Reshaping an antibody against an antitoxin

A lone tyrosine stands at one edge of this site on the antitoxin, our target. Beside it lie a short loop and a helical surface that runs from acidic to hydrophobic. The binder is an antibody Fv. Every structure and outcome here is a prediction, with no affinity measurement behind it.

Target: MLHTNATSFRKNLFSLLENAVKYNECININTKIGNAVVISEDEYNSMVETLKILSNPAMKEKVMKGKDTPLSECMDESEVQW

Starting design: VH: EVQLQQSGPELVKPGASVKMSCKASGYKQTFTRTHWVKQKPGQGLEWIGYIIELIDYAKYNEKFKGKATLTSDKSSSTAYMELSSLTSEDSAVYYCARGYIPIYWGQGTLVTVSA VL: DIVMTQSPATLSVTPGDRVSLSCRASQSIDNNLHWYRQKSHESPRLLIKYATTLESGIPSRFSGSGSGSDFTLSINSVEPEDVGVYYCQNSGLGSTTFGSGTKLEIK

The predicted pose of the binder on its target:
Amino acid sequence: MLHTNATSFRKNLFSLLENAVKYNECININTKIGNAVVISEDEYNSMVETLKILSNPAMKEKVMKGKDTPLSECMDESEVQW
Amino acid sequence: EVQLQQSGPELVKPGASVKMSCKASGYKQTFTRTHWVKQKPGQGLEWIGYIIELIDYAKYNEKFKGKATLTSDKSSSTAYMELSSLTSEDSAVYYCARGYIPIYWGQGTLVTVSA
Amino acid sequence: DIVMTQSPATLSVTPGDRVSLSCRASQSIDNNLHWYRQKSHESPRLLIKYATTLESGIPSRFSGSGSGSDFTLSINSVEPEDVGVYYCQNSGLGSTTFGSGTKLEIK
């Protein structure tokens, strides 16, 4: 997840949105009233529907036994841009 | 930009199996899905299923259960489809497409089942 | 099972014509209807998502309308490059289904 602030986001708007859409980069924006996250529409819809799949207890158990990664993780933590 | 590269054409005999690939580039790991779609010559599009690669979850069109098997390799961003017990009805172009809905499409893999 | 019915099967037009392609779902799918164009020997291309939203890079002569079970793709001035087969696709009610297609031809 790339961390930035409102001023830097406005300055780099097009390139940051390109990263979010084309490369599926999550962007955390720090503002005076709190933080906002920008993700692609595709990632948002995919996450919501994956959560629906996991809302079934039997289905959730099957998925988690096959995976060690928690569903809450959504980005490559090794990528940091400023 | 997401780019999908599918494996080359396959000429196979009835009763055999074939496994084709769909490699994504320009995209980080996501919850997104890889759809597979069949198109027989001169015919429309028929959805086979999708796989959510991150969690190895596959959903199938009931018509293709037992015919198609969807797998993936997350480390290479490659999805696979295997078709079993091939008949002449399986001769088609098979597309992969990525997204929550099919947004980005591969070029298709032609499968020809011939005695 | 949701059946997607497209009409007409073939539409022959003159460049510059305004055309409308119909897609009907057998059950209500709200706005979960998407339109694709497939040119000869090419992969399908997404044109309209969620009934009305134009996909990035698609010319503004394309538009979508409808909700529930009746949907329309409109081309306000057909260009020669618009020749191909147009498919609607349902993503509602946990299903994925394509329509039979409408072939658009130039006279």

Numbering is sequential along each chain. Antibody residues carry VH or VL, and all others belong to the target. Each round changes the template, meaning the best design so far.

Problem: What does VH F31R/I55T, in CDR-H1 and CDR-H2, do alongside framework change VL K49S?

Solution: Predicted affinity falls, and the complex cannot be modelled reliably. In the template, VH Phe31 rests against Ser46, Met47, Thr50 and Leu71, VH Ile55 meets Val63, and VL Lys49 forms a salt bridge with Glu41. Giving up two hydrophobic side chains and a charge pair together probably costs too much.

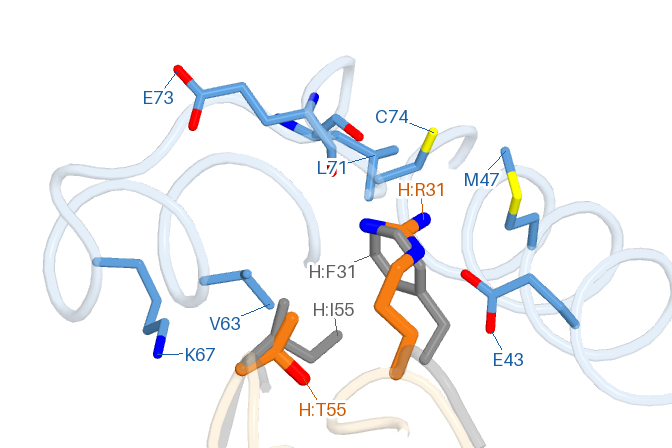
VH F31R/I55T overlaid on the earlier pose near Met47 and Val63, with old side chains gray, new ones orange and target residues blue. The close-ups each come from a single predicted structure, whose polar contacts are dashed; the text follows the consensus of the predictions, so the two can differ.

Problem: How does VH G26R/F31Y, both in CDR-H1, fare?

Solution: Predicted affinity is about the same, so the template stays. VH Arg26 leans on Tyr23, which glycine only brushed, and VH Thr30 gains hydrogen bonds to Asn24 and Glu43. VH Tyr31 still covers Ser46, Met47 and Thr50, but loses Leu71 and its backbone hydrogen bond to Glu43. Gains and losses may cancel.

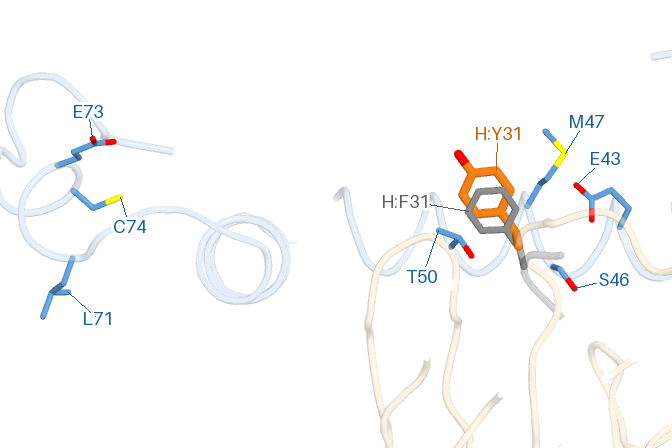
VH F31Y beside Glu43, Ser46, Met47 and Thr50.

Problem: What follows from VH I55P/Y100M, in CDR-H2 and CDR-H3?

Solution: Predicted affinity decreases, with no dependable pose. In the template, VH Tyr100 lies along Asn45 and Glu49 while its backbone bonds to Asp42. Flexible methionine may replace that flat ring poorly, and proline may bend the loop away from Val63.

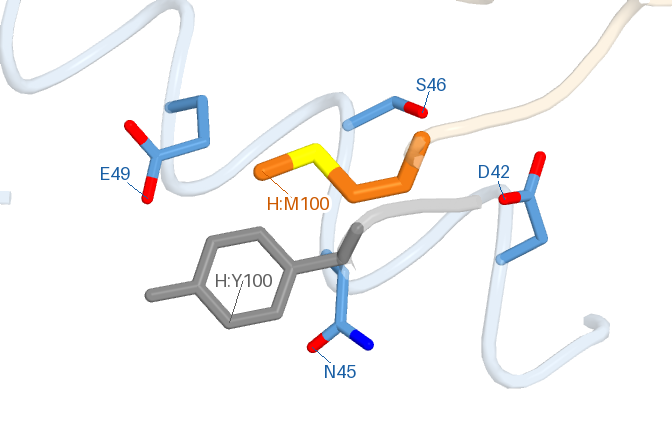
VH Y100M near Asp42, Asn45, Ser46 and Glu49.

Problem: What about VH F31Y/I52L/G99V, one change in each VH CDR?

Solution: Predicted affinity is lower, and the placement is uncertain. VH Ile52 originally grazes Thr50 and Ile53, and VH Gly99 grazes Asp42. Since VH Tyr31 was tolerated in round 2, suspicion falls on the other two, perhaps on valine crowding a spot that held no side chain.

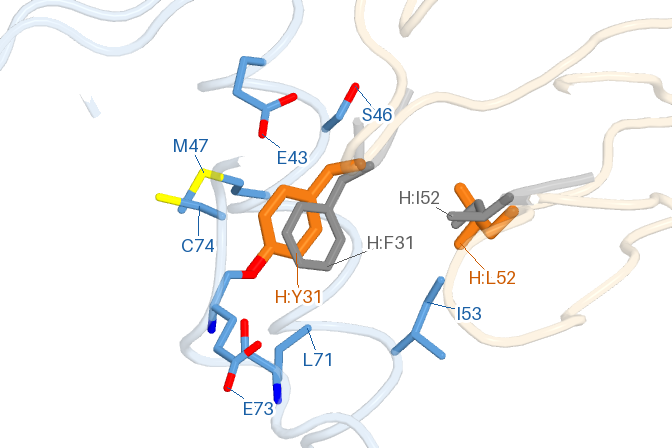
VH F31Y/I52L overlaid on the earlier pose near Met47 and Ile53.

Problem: And VH F31K/I52E/G99N at the same positions?

Solution: Predicted affinity falls, again without a trustworthy pose. Lysine replaces the ring beside Met47, and glutamate replaces the isoleucine near Ile53. Charges are costly to bury against such neighbours, though VH Asn99 could also contribute.

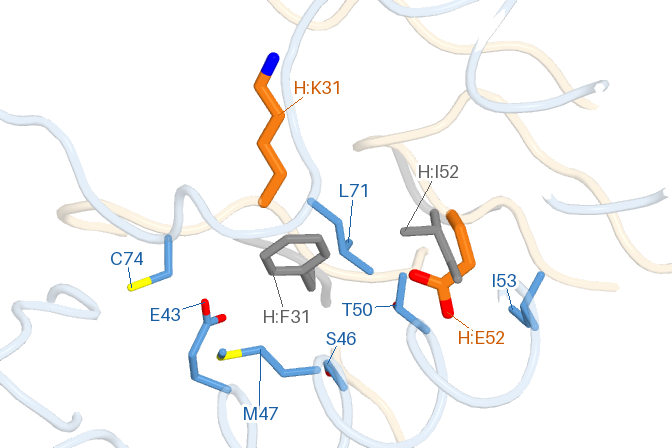
VH F31K/I52E overlaid on the earlier pose near Met47, Thr50 and Ile53.

Problem: What happens with VH Q29G/T32G in CDR-H1 and VL S95T in CDR-L3?

Solution: Predicted affinity rises, and this becomes the template. VH Gln29 had only skimmed Asn24, while VH Thr32 gives up a hydrogen bond to Asp42. The glycines touch little, and VH Thr30 leaves Asn24, but new backbone bonds link VH Lys28 to Tyr23 and VH Thr30 to Glu43. VH Phe31 also settles against Glu43. Glycine's freedom may let the loop fit more closely. VL position 95 stays out of contact.

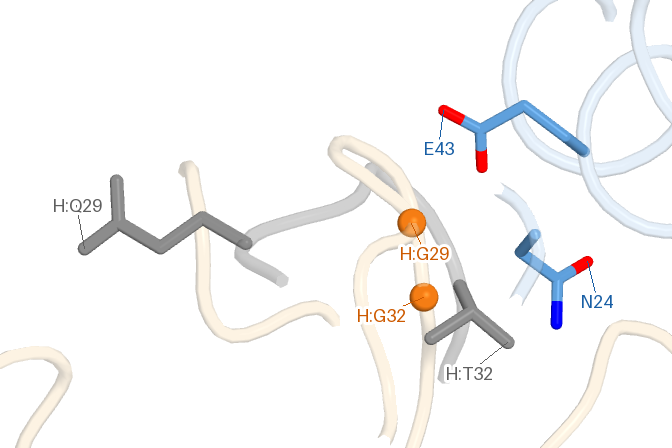
VH Q29G/T32G near Asn24 and Glu43, with the old binder overlaid on the new pose.

Problem: How does VH K28R/Y104E, in CDR-H1 and CDR-H3, compare?

Solution: Predicted affinity increases, and both changes are kept. VH Arg28 repeats lysine's backbone bond with Tyr23 and salt bridge with Glu25. VH Glu104 drops the tyrosine's bond to the Lys22 backbone, and in a shifted pose VH Val2 pairs with that backbone instead. VH Tyr27 switches its hydrogen bond from Asp42 to Glu43, and VH Ile55 reaches Leu54. The benefit may come from this resettling.

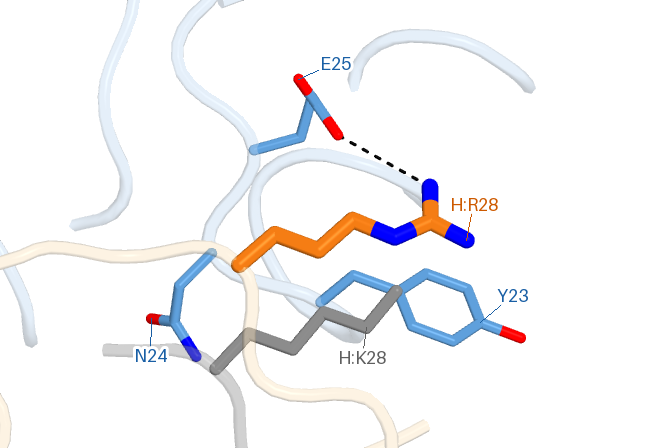
VH K28R beside Tyr23, Asn24 and Glu25.

Problem: What comes of VH D56N/Y57R in CDR-H2 with VL L93Y in CDR-L3?

Solution: Predicted affinity falls sharply, and the antibody binds in a different modelled pose. VH position 56 loses Lys67. VH Tyr57 had covered Ile53, Met59 and Val63, whereas arginine ends up at Lys22 and Tyr23. The previously idle VL position 93 now meets Thr4, Asn12 and Leu16. A charged residue probably suits the hydrophobic patch poorly, and the new contacts do not compensate.

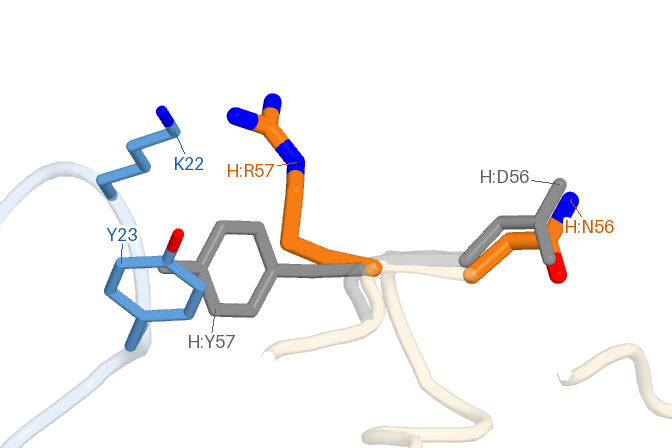
VH D56N/Y57R with Lys22 and Tyr23, the old binder overlaid on the new pose.

Problem: What does VH R33K/Y57F, in CDR-H1 and CDR-H2, do?

Solution: Predicted affinity is higher, making this the template. VH Arg33 merely lay against Glu49, but lysine adds a salt bridge, and a pose shift brings VH Ile52 against the same glutamate. VH Phe57 keeps Ile53 and Val63 while losing Met59. The charge pair is a plausible source of the gain, though it is not tested alone.

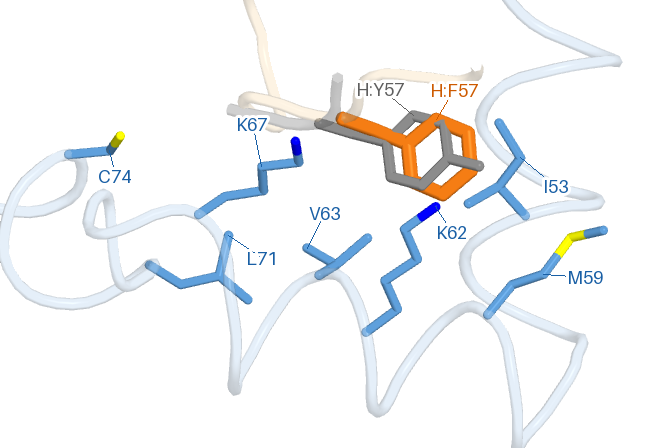
VH Y57F near Ile53, Met59 and Val63.

Problem: How does VH G29L/I52V, in those same loops, turn out?

Solution: Predicted affinity is much lower. VH Gly29 had a backbone bond with Asn24, which leucine lacks. The pose shifts, breaking the backbone pairs with Lys22 and Tyr23 and the VH Tyr27 bond to Glu43. The shorter VH Val52 leaves Glu49 and only grazes Thr50. A new bond from VH Tyr100 to Glu49 seems small compensation.

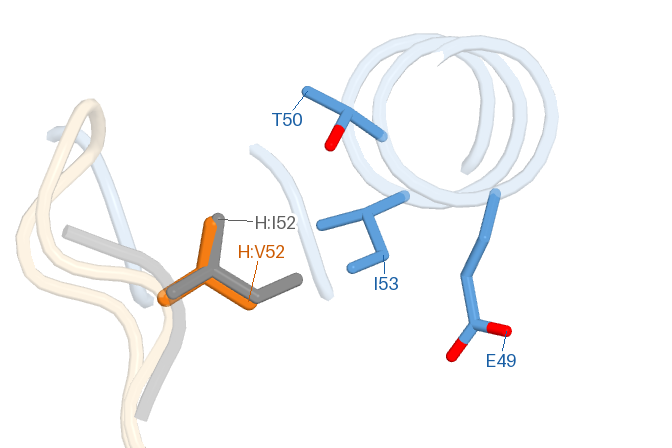
VH I52V near Glu49, Thr50 and Ile53.

Problem: What about VH Y27S/L54I, in CDR-H1 and CDR-H2, plus VL Y50Q in CDR-L2?

Solution: There is a large fall in predicted affinity. VH Ser27 touches Tyr23 but keeps neither the tyrosine's contact with Asn24 nor its bond to Glu43, probably for lack of reach. VL Gln50 loses the bond to Asn45, and VH position 54 its faint touch on Cys74. The backbone pairs with Lys22 and Tyr23 also break as the pose moves.

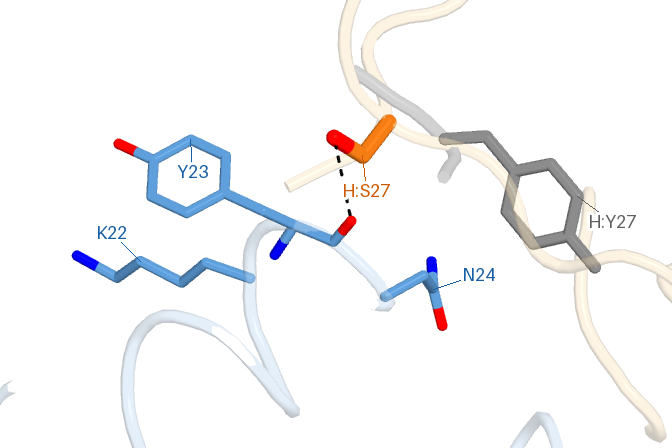
VH Y27S near Lys22, Tyr23 and Asn24, with the old binder overlaid on the new pose.

Problem: What is the effect of VH F31P/I52N, in CDR-H1 and CDR-H2?

Solution: Predicted affinity decreases steeply. Proline, which has no backbone NH, retains neither the Glu43 bond nor any of the ring's contacts. VH Asn52 trades Glu49 for a hydrogen bond to Thr50, while VH Gly29 parts from Asn24 in the shifted pose. One polar contact seems unable to replace so much.

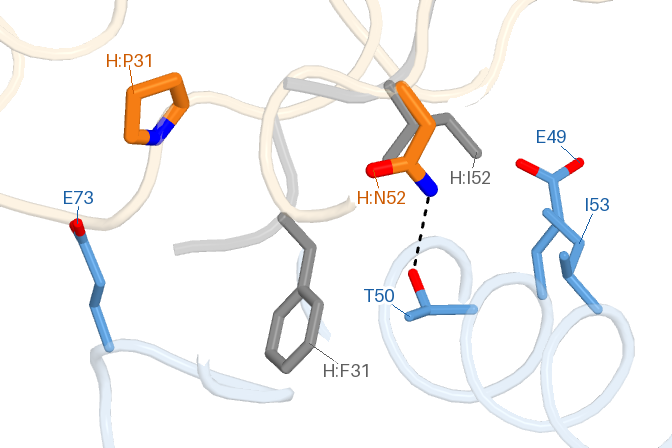
VH F31P/I52N near Glu49, Thr50 and Ile53, with the old binder overlaid on the new pose.

Problem: How does VH F57Y/A58T in CDR-H2 compare?

Solution: Predicted affinity holds roughly level, and the template stays. The restored tyrosine keeps Ile53 and Val63 and adds Lys62, to which VH Thr58 makes a backbone bond where alanine hardly touched. These additions bring no clear benefit, and either ring appears acceptable.

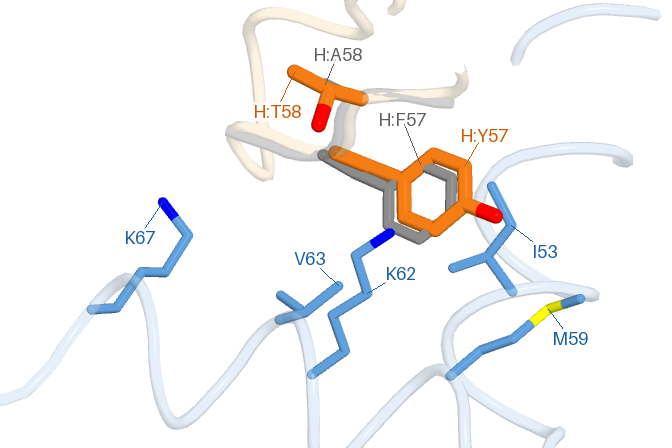
VH F57Y/A58T near Ile53, Lys62 and Val63.

Problem: What happens when VH G29L is paired with VL N32Y in CDR-L1?

Solution: Predicted affinity falls a long way. VL position 32 has no lasting contact either way. VH Leu29 again loses Asn24, and the shifted pose breaks the VH Val2 bond with Lys22 and the VH Tyr27 bond to Glu43, although VH Arg28 picks up the Asn24 backbone. Two similar losses with different partners suggest that leucine disturbs this loop.

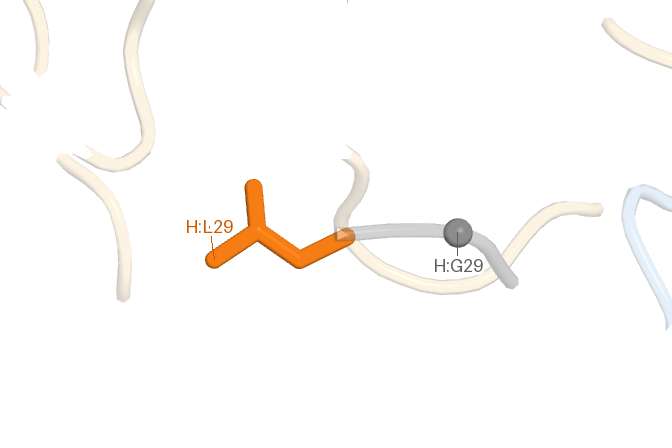
VH G29L, with the old binder overlaid on the new pose and no target residue close enough to draw.

Problem: What do VH R28F/F31W in CDR-H1 and VH I101G in CDR-H3 do together?

Solution: Predicted affinity is far lower, and no reliable pose emerges. Phenylalanine cannot reproduce the VH Arg28 salt bridge with Glu25, and tryptophan may be too large beside Met47. VH Ile101 only skimmed Asp42, but glycine could loosen its loop.

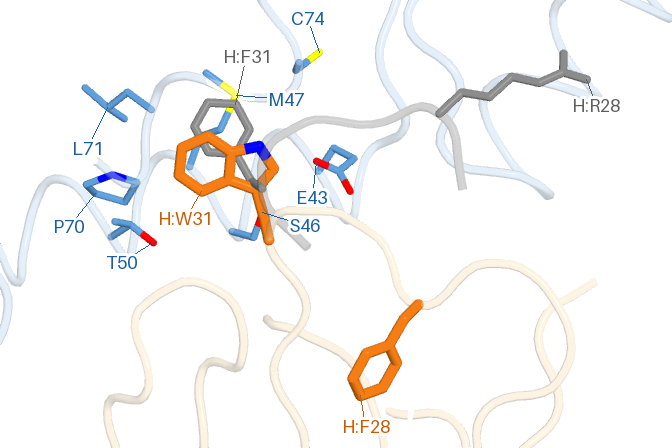
VH R28F/F31W, shown with Glu43, Ser46, Met47 and Thr50.

Problem: How about VH Y50G in CDR-H2 with VL Y50E in CDR-L2?

Solution: Predicted affinity decreases. VL Glu50 gives up the Asn45 bond and sits near Glu41, where like charges should repel. VH Tyr50 only brushed Glu49 and Ile53, and glycine touches neither. The pose shifts toward Trp82, and VH Lys33, VH Ile52 and VH Tyr100 lose their salt bridge or contact with Glu49.

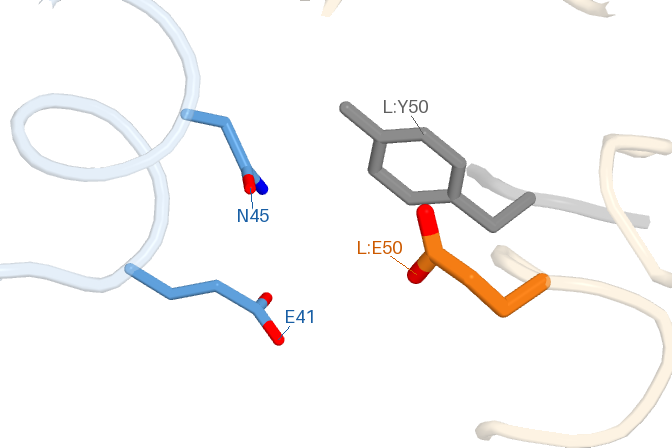
VL Y50E near Glu41 and Asn45.

Problem: What follows from VH F31L/L54Y, in CDR-H1 and CDR-H2?

Solution: Predicted affinity is lower. VH Leu31 retains Ser46 and Met47 but loses Glu43 and Thr50, suggesting that hydrophobicity without a ring's breadth falls short. VH Tyr54 finds no partner where leucine grazed Cys74. VH Ile52 also leaves Glu49, and VH Ile55 leaves Leu54.

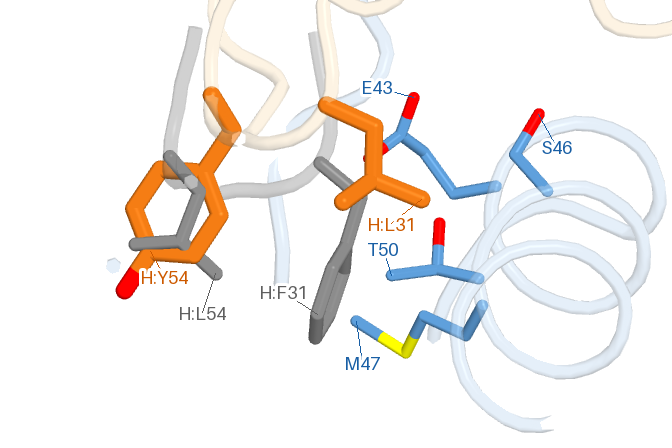
VH F31L/L54Y with Glu43, Ser46, Met47 and Thr50.

Problem: How does VH R28T/E53R, in CDR-H1 and CDR-H2, fare?

Solution: Predicted affinity decreases greatly. Short, neutral VH Thr28 only brushes Asn24, losing arginine's hold on Tyr23 and Glu25. VH position 53 stays out of contact. VH Arg98 gains a salt bridge with Asp42, but VH Gly29, VH Ile52 and VH Ile55 each lose a contact. Removing arginine from position 28 is the likelier cause.

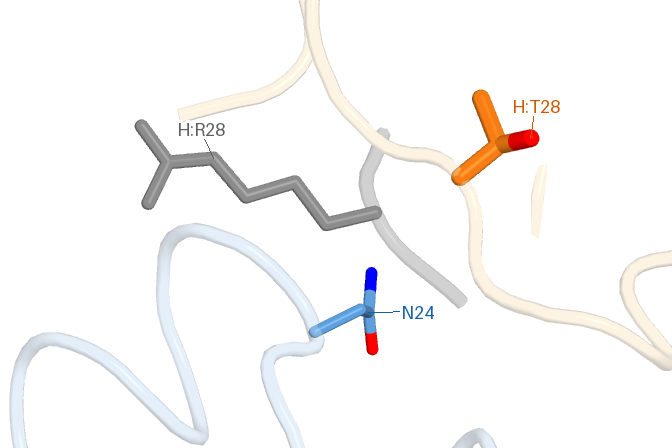
VH R28T near Asn24, with the old binder overlaid on the new pose.

The best design comes from round 9 and carries VH K28R/Q29G/T32G/R33K/Y57F/Y104E with VL S95T. Its predicted affinity is far higher than at the start, and its interface is modelled with confidence.

Final design: VH: EVQLQQSGPELVKPGASVKMSCKASGYRGTFGKTHWVKQKPGQGLEWIGYIIELIDFAKYNEKFKGKATLTSDKSSSTAYMELSSLTSEDSAVYYCARGYIPIEWGQGTLVTVSA VL: DIVMTQSPATLSVTPGDRVSLSCRASQSIDNNLHWYRQKSHESPRLLIKYATTLESGIPSRFSGSGSGSDFTLSINSVEPEDVGVYYCQNSGLGTTTFGSGTKLEIK

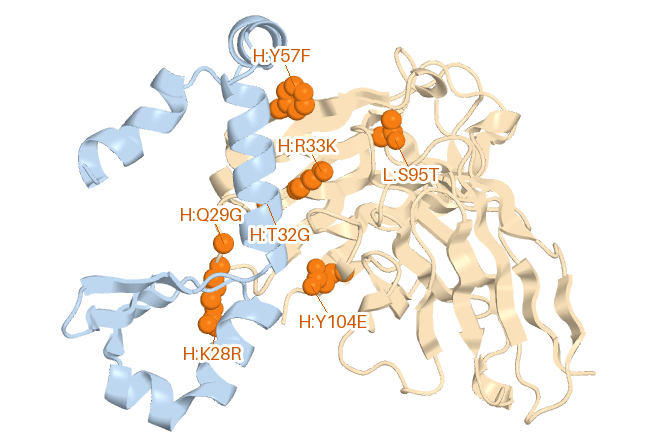
The final complex, with the target pale blue, the binder pale orange and side chains that differ from the start as orange spheres.

So what does this target want? Changes always came in groups, so each preference is an inference. Around Tyr23, the predictions favor backbone pairing by VH Val2, VH Arg28 and VH Gly29, with a long positive side chain at VH 28 for Glu25 and glycine at VH 29.

Along the acidic helix, they favor VH Tyr27 for Glu43, VH Lys33 and VH Ile52 for Glu49, VH Tyr100 across Asp42, Asn45 and Glu49, VL Lys49 for Glu41 and VL Tyr50 for Asn45. VH 31 seems to need a phenylalanine-sized ring over Met47. The patch at Ile53, Leu54 and Val63 suits VH Ile55, with phenylalanine or tyrosine at VH 57.

The predictions argue against charges on the hydrophobic patches, an acid beside Glu41, proline at VH 31 or VH 55, and leucine at VH 29. They also suggest that a new contact is seldom worth losing the backbone bonds from Lys22 to Asn24.